Side-chain edits in a minibinder against a DUF985 domain-containing protein

The target was a DUF985 domain-containing protein from Gammaproteobacteria, possibly represented here by a single domain. Its site combined helices, strands and loops from near both ends of the chain.

Target sequence: MSHKIENEELMLINKYKLQPHPEGGYFSQIYKSADTVKPLDCRYHNEQRSASTSIYYLLEKNDYSAWHRLNSDELWHFYKGSPLSIYVIDKCGTLSSHLLGDPLITSNANFQVCIKAGNYFAAKNTDKSSYSFVSCTVSPGFEYTDFELADKNELIDNFPQHESTIKRFARQM

The starting design was a 64-residue minibinder with two helices joined by a loop.

Starting sequence: MRRRRRRRRLREMLEYYASRFEKFMRFLEQMGGKFSPEEIEKMIRNYFEMSLYMMRQQLRRILR

This is the structural model for those sequences.
């Protein structure tokens, strides 16, 4: 079991040329639209962005996607492996969780989950013996300047009622 | 007092990114033979670009 799953991880990494992300997991960008757009609400201060970008993302069994946020909506699509829990803290401080996975196997899972722009979120596979393989599509498209890694202490200061959950997926820095 | 706290946070940030870079180096050591030199160069560029943006964000927080 463990050896077979590790082989699958290496096969996916090799096939799709996935590379480690500094925040966790492995990724490769597979699409960036040549069209550009401006968001309706001017959140990018009249700067244009690609209409959409998409990546493959693999989260290995012993890692997590640390708390972060983007200025664009992000759609997560499940492909294979463990179901993936996505934890979200919205602007009002409400903590929610979403299970990304195959609902024909895990009834409370969904194949697709949307994370709204500006919300902090983190992700972890639910099966400690398995990876999760998904895609993440960002619209308007991803730029490095839009990515914000959460500071553990700042996030706890803003949402002290969620301290224990924040600590589970925060990087120490 | 504040200077000591800032130096500690800076060191913790640098230690974090050094640790993540060591993991990236081990990945290249283990898997690099499966990729072309051009693919490896692209992976290195992507990794450092992402890391630099993230570190700049943390530096602003530490020096605030």
């Amino acid at each position: 079991m463990s050896h077979k799953i590790e082989n699958e991880e290496l096969m996916l990494i090799n096939k799709y040329k996935l590379q480690p992300h500094p925040e966790g997991g492995y990724f490769s960008q597979i699409y960036k639209s040549a069209d550009t757009v401006k968001p309706l609400d001017c959140r990018y201060h009249n700067e244009q962005r690609s209409a959409s970008t998409s990546i493959y993302y693999l989260l290995e069994k012993n890692d997590y996607s640390a708390w972060h946020r983007l200025n664009s909506d992000e759609l997560w699509h499940f492909y294979k492996g463990s179901p993936l829990s996505i934890y979200v803290i919205d602007k009002c401080g409400t903590l929610s969780s979403h299970l990304l996975g195959d609902p024909l196997i895990t009834s409370n899972a969904n194949f697709q989950v949307c994370i709204k722009a500006g919300n902090y979120f983190a992700a972890k596979n639910t099966d400690k013996s398995s990876y999760s393989f998904v895609s993440c599509t960002v619209s308007p498209g991803f730029e490095y300047t839009d990515f914000e890694l959460a500071d553990k202490n700042e996030l706890i200061d803003n949402f002290p009622q969620h301290e224990s959950t924040i600590k589970r997926f925060a990087r120490q820095m | 007092m504040r200077r000591r706290r800032r130096r500690r946070r800076l060191r913790e940030m640098l230690e974090y990114y050094a640790s993540r870079f060591e993991k990236f180096m081990r990945f290249l050591e283990q898997m690099g033979g499966k990729f072309s030199p051009e693919e490896i160069e692209k992976m290195i560029r992507n990794y450092f670009e992402m890391s630099l943006y993230m570190m700049r964000q943390q530096l602003r927080r530490i020096l605030r």

All structures and binding effects below were computed, and would need to be confirmed by experiment. Each trial was compared with the parent sequence, the best design up to that point. Edits always refer to the binder.

The first trial, p.Met13Thr/p.Arg61His, came out behind in the prediction. In helix 2, Arg61 had formed a salt bridge with target Glu148 and a hydrogen bond to the Leu149 backbone. The shorter, mostly neutral histidine lost both, which may have outweighed its new hydrogen bond to target Glu154. Thr13 in helix 1 gave up only a marginal contact.

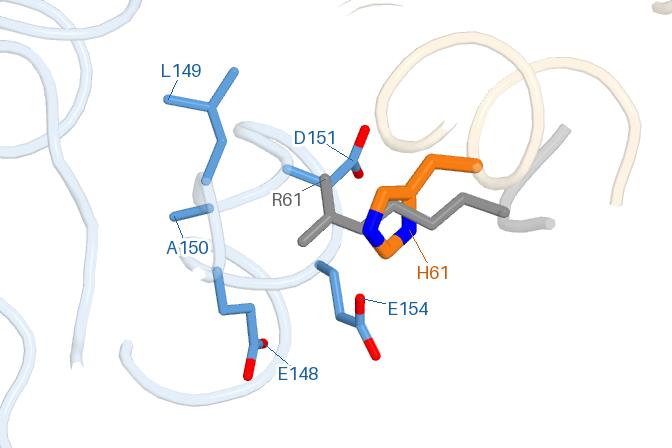
The p.Arg61His edit near target Glu148, Leu149, Asp151 and Glu154, with the old side chain gray, the new one orange and target residues blue. Only one of the repeated predictions is pictured each time, with dashes for its possible hydrogen bonds; the discussion ignores those that don't recur across predictions.

With p.Met43Leu, computed binding went down. Met43 in helix 2 had lain against target Lys17 and Gln19, its backbone hydrogen-bonded to the latter. Leucine kept only the packing on Gln19, suggesting that the longer, unbranched methionine fitted better.

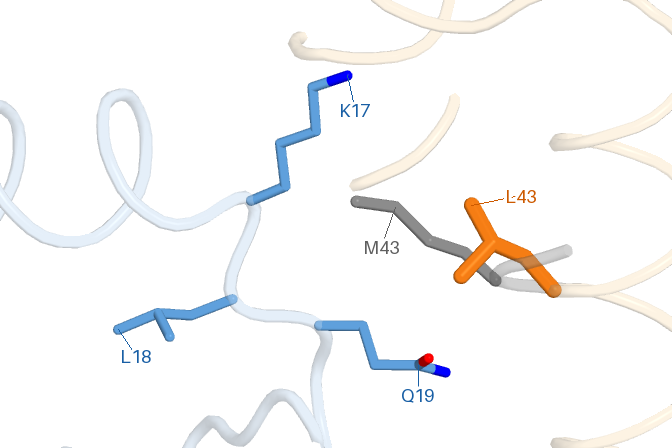
The p.Met43Leu edit beside target Lys17, Leu18 and Gln19.

The edit p.Glu12Lys left the prediction essentially level. Both side chains only grazed target Gln172 and Met173 from helix 1, which probably explained the tolerance of a reversed charge.

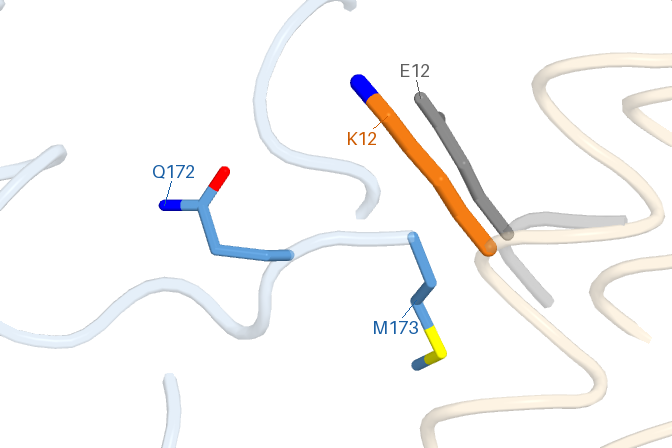
The p.Glu12Lys edit beside target Gln172 and Met173.

The pair p.Phe27Tyr/p.Phe35Gln underperformed in silico. In helix 1, the binder's Phe27 had rested on target Ile13, Gln19, Pro20 and Tyr26. Tyrosine hydrogen-bonded to the target's Leu18 backbone but left Ile13 and Tyr26. In the loop, Gln35 scarcely reached target Lys17, which phenylalanine had covered. Either loss of nonpolar contact could have been responsible.

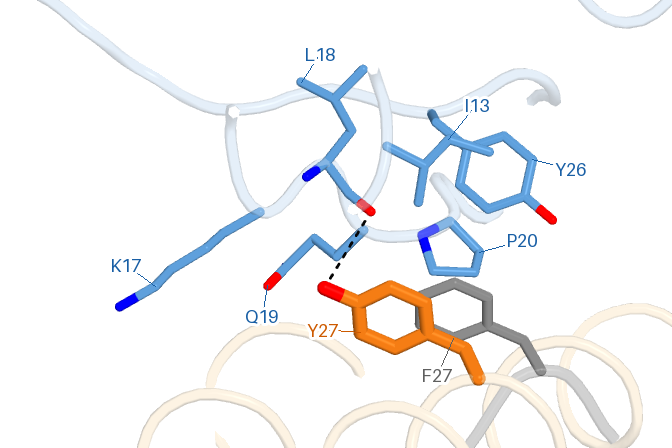
The p.Phe27Tyr edit among target Ile13, Leu18, Gln19, Pro20 and Tyr26.

Computed binding fell with p.Tyr16Ala/p.Phe35Ala. Tyr16 in helix 1 had hydrogen-bonded to the backbone of target Pro22 and leaned on Arg171 and Met173, whereas alanine made no lasting contact. Ala35 still touched target Lys17, so the loss of tyrosine seemed the likelier cause, although it was not tested alone.

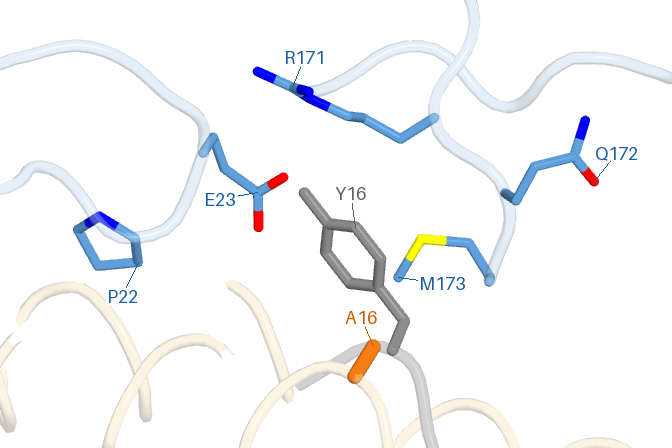
The p.Tyr16Ala edit near target Pro22, Arg171 and Met173.

The edit p.Tyr47Phe came out ahead in the prediction and was carried forward. Both rings packed from helix 2 against target Pro22. Elsewhere, binder Glu12 settled against target Gln172, and binder Arg20 gained a hydrogen bond to the target's His21 backbone. Removing a hydroxyl with no target partner may have suited the nonpolar proline surface.

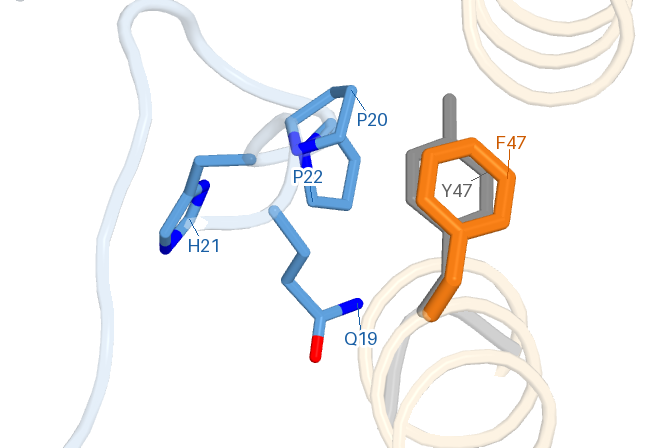
The p.Tyr47Phe edit beside target Pro20, His21 and Pro22.

On this new parent sequence, p.Arg61Ala underperformed in silico. Alanine gave up salt bridges to target Glu148 and Glu154 and the hydrogen bond to the Leu149 backbone. Binder Gln58 also lost its hydrogen bonds to target Asp151 and Met173. In this background, arginine appeared to support a polar network on the acidic patch.

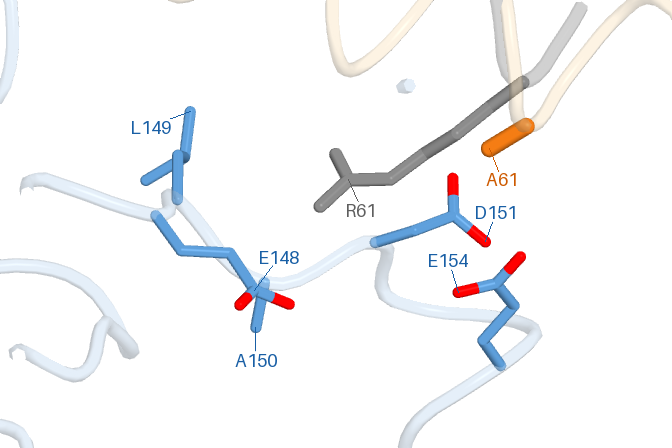
The p.Arg61Ala edit near target Glu148, Leu149, Asp151 and Glu154.

No clear change in computed binding followed p.Glu12Gln/p.Gln58Ile. Gln12 stayed against target Gln172 and Met173 but lost the hydrogen bond to Gln172. In helix 2, Ile58 traded the hydrogen bonds of glutamine for packing on target Leu149, while remaining on Met173. Nonpolar contact may have offset the polar losses.

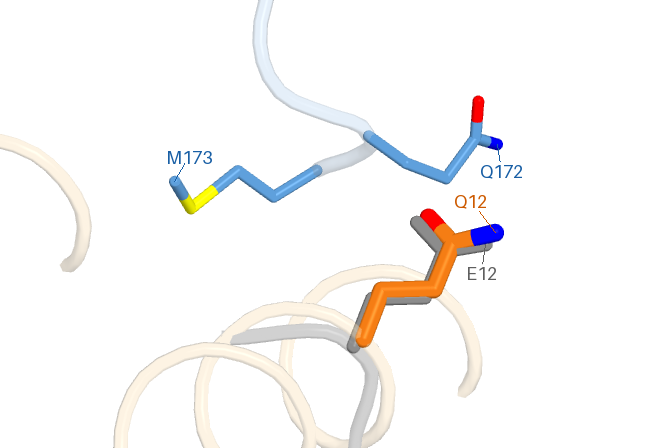
The p.Glu12Gln edit beside target Gln172 and Met173.

The combination p.Asn46Leu/p.Met54Phe outperformed the parent sequence in silico and replaced it. Both edits lay in helix 2. Asn46 had hydrogen-bonded to target Gln19, whereas leucine packed against the rings of target Phe27 and Tyr144. Phe54 retained methionine's contacts with target Pro22, Glu23 and Phe147 and extended to His21 and Leu149. Fuller coverage of this ring-rich surface plausibly helped, but neither edit could be credited alone.

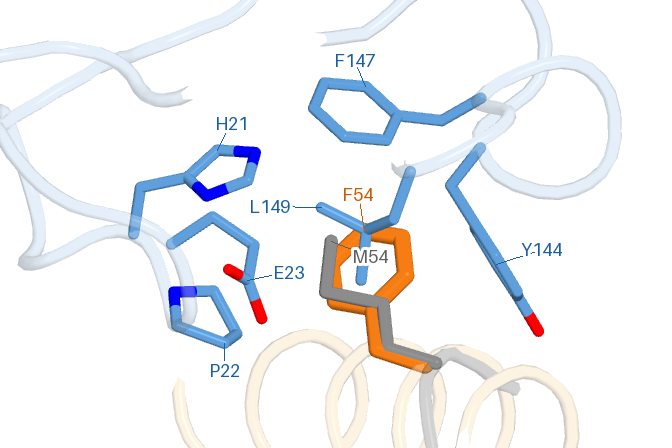
The p.Met54Phe edit among target His21, Pro22, Glu23, Phe147 and Leu149.

The prediction held about steady for p.Tyr17Phe/p.Arg64Ser. Without its hydroxyl, residue 17 in helix 1 lost a hydrogen bond to target Glu23 and lay against Met173 instead. Ser64 dropped the terminal salt bridge to target Glu154. Binder Gln58 regained hydrogen bonds to target Asp151 and Met173, perhaps compensating.

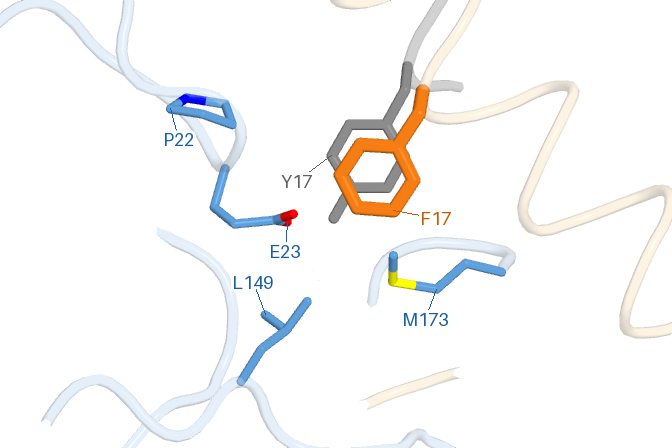
The p.Tyr17Phe edit near target Pro22, Glu23 and Met173.

Computed binding went up with p.Gln58Arg/p.Arg61Ala, and both edits entered the parent sequence. Arg58 kept glutamine's packing on target Leu149 and Met173 and added a salt bridge to Glu23. Ala61 touched only target Asp151, surrendering the bonds to Glu148 and Leu149. Since p.Arg61Ala alone had fallen behind on an earlier parent sequence, the new arginine may have made the old one dispensable, although p.Gln58Arg was never tested separately.

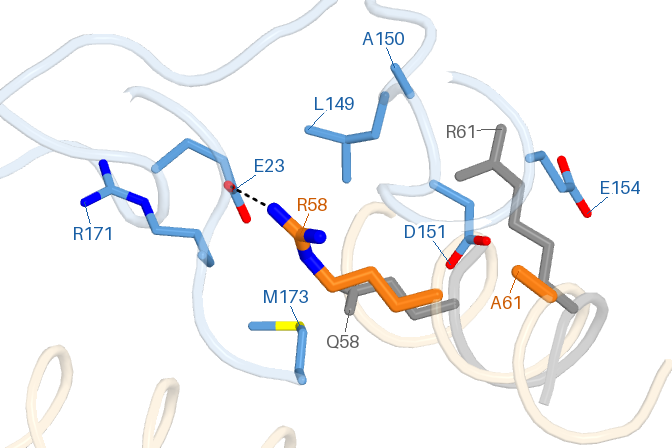
The p.Gln58Arg/p.Arg61Ala edits near target Glu23, Leu149, Asp151 and Met173.

The edit p.Met31Glu made little difference in silico. Methionine in helix 1 had rested against target Asn14, and glutamate hydrogen-bonded to it. This polar neighbor apparently accepted either kind of contact.

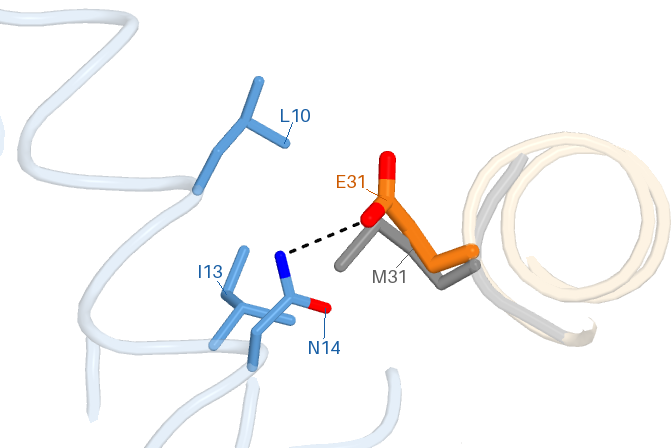
The p.Met31Glu edit near target Leu10, Ile13 and Asn14.

With p.Tyr53Phe, computed binding was about unchanged. The helix 2 ring stayed on target Tyr144 and Thr145 but lost its hydrogen bond to the Thr145 backbone, so the hydroxyl seemed to contribute little.

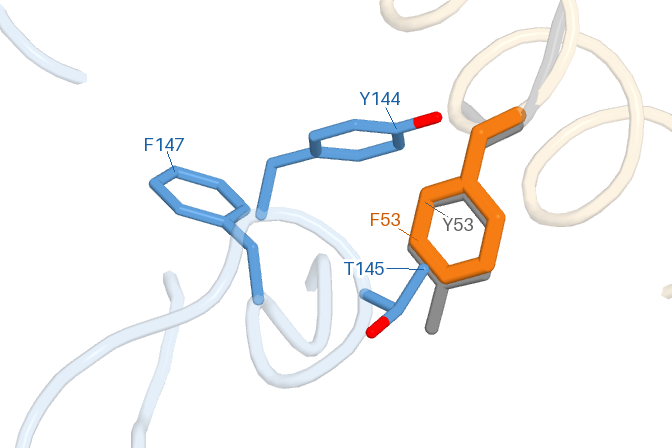
The p.Tyr53Phe edit beside target Tyr144, Thr145 and Phe147.

The pair p.Glu41Arg/p.Phe48Leu drew level with the parent sequence in the prediction. Neither helix 2 position engaged the target steadily before or after, consistent with that result.

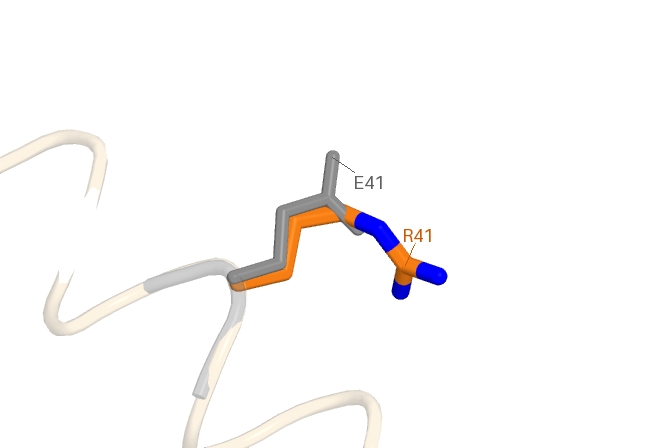
The p.Glu41Arg edit, with no target residue close enough to be drawn.

For p.Lys34Asn/p.Tyr53Phe, the computed result was roughly a tie. Asn34 in helix 1 kept lysine's contact with target Asn14 and added a hydrogen bond to it, while Phe53 again lost the bond to the target's Thr145 backbone. As p.Tyr53Phe had been neutral alone, the new bond probably added little.

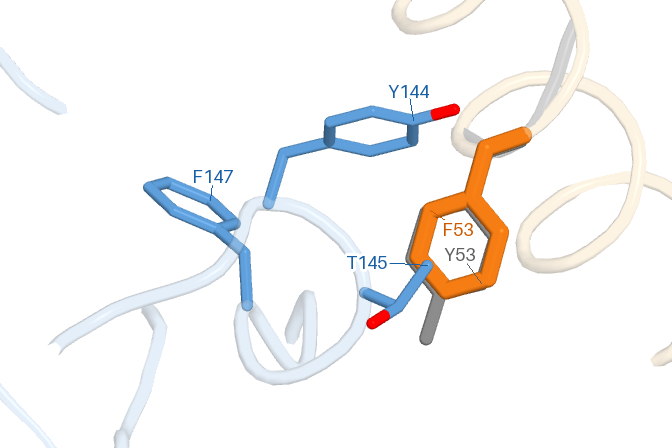
The p.Tyr53Phe edit near target Tyr144 and Thr145.

The variant p.Arg8Lys/p.Phe24Asn came out behind in the prediction. Both edits lay in helix 1, where Arg8 had only brushed target Gln172 and lysine made no steady contact. Phe24 had covered target Pro20, which the small, polar asparagine hardly reached. That lost packing was the more plausible cause.

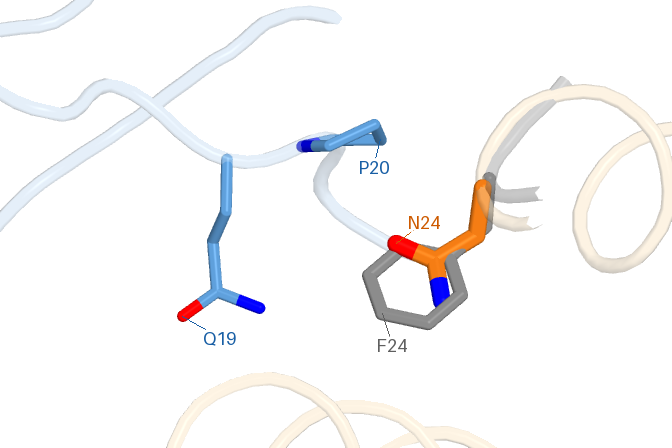
The p.Phe24Asn edit beside target Gln19 and Pro20.

Computed binding scarcely moved with p.Arg5Tyr/p.Leu46Ile. Early in helix 1, Tyr5 hydrogen-bonded to target Asn153, which arginine had only skimmed. Ile46 shifted from target Phe27 and Tyr144 to Gln19. The edits may have offset each other, or each may have mattered little.

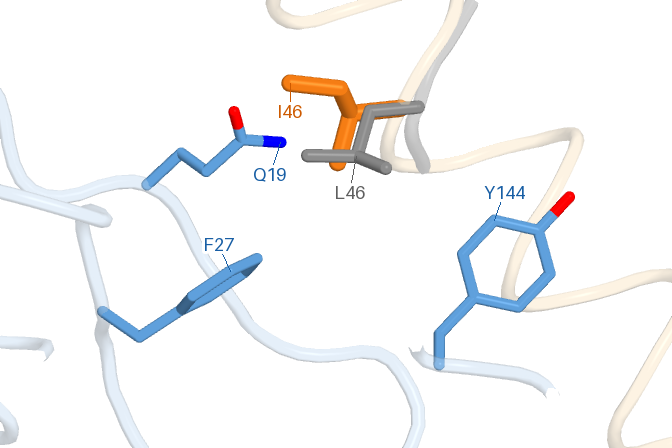
The p.Leu46Ile edit near target Gln19, Phe27 and Tyr144.

The pair p.Leu46Tyr/p.Met50Arg fell far behind in the prediction. Leu46 and Met50 had both packed from helix 2 on target Phe27 and Tyr144, with Met50 also meeting His21 and Pro22. The variant could not be placed reliably on the target, so its contacts were unknown. A bulkier ring and a positive charge may have been too much for this closely packed, largely nonpolar patch.

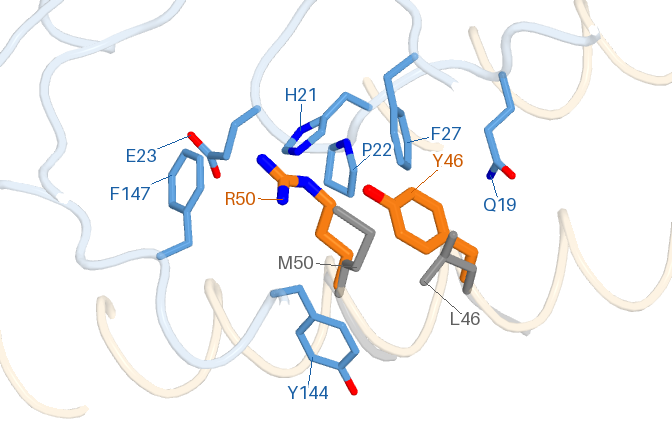
The p.Leu46Tyr/p.Met50Arg edits, laid onto the earlier design's pose, among target His21, Pro22, Phe27 and Tyr144.

The best design overall carried p.Asn46Leu/p.Tyr47Phe/p.Met54Phe/p.Gln58Arg/p.Arg61Ala, all in helix 2. It far outperformed the starting design in silico, and its interface was predicted with confidence.

Final sequence: MRRRRRRRRLREMLEYYASRFEKFMRFLEQMGGKFSPEEIEKMIRLFFEMSLYFMRQRLRAILR

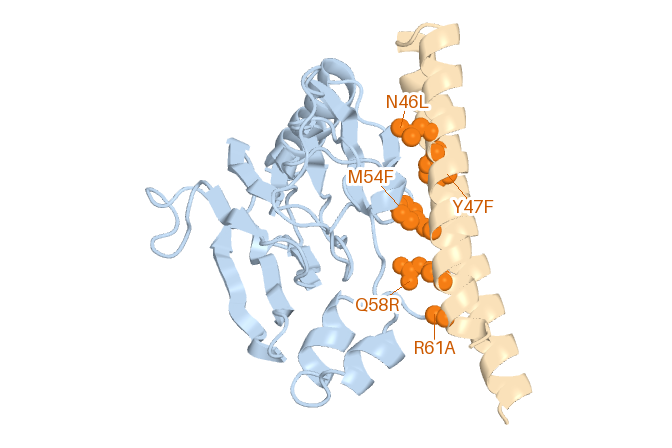
The final complex, with the target pale blue, the binder pale orange and side chains that differ from the start as orange spheres.

The predictions favored a nonpolar core in helix 2, with binder Leu46, Phe47, Met50 and Phe54 covering target Pro20 to Pro22, Phe27, Tyr144 and Phe147. They also favored keeping binder Tyr16, Phe24 and Phe27 as aromatic contacts in helix 1, and Phe35 and Met43 against target Lys17, though of these only Met43 was edited alone. An arginine toward the end of helix 2 suited the acidic residues, and the best arrangement paired binder Arg58 with target Glu23 alongside a small Ala61. Binder positions 12, 31, 34, 41 and 48 tolerated the changes tried, and position 53 accepted either tyrosine or phenylalanine. The predictions argued against shrinking the aromatic contacts or making them more polar, against leucine at 43, against removing Arg61 without a positive charge nearby, and most strongly against combining a bulky ring at 46 with a charge at 50.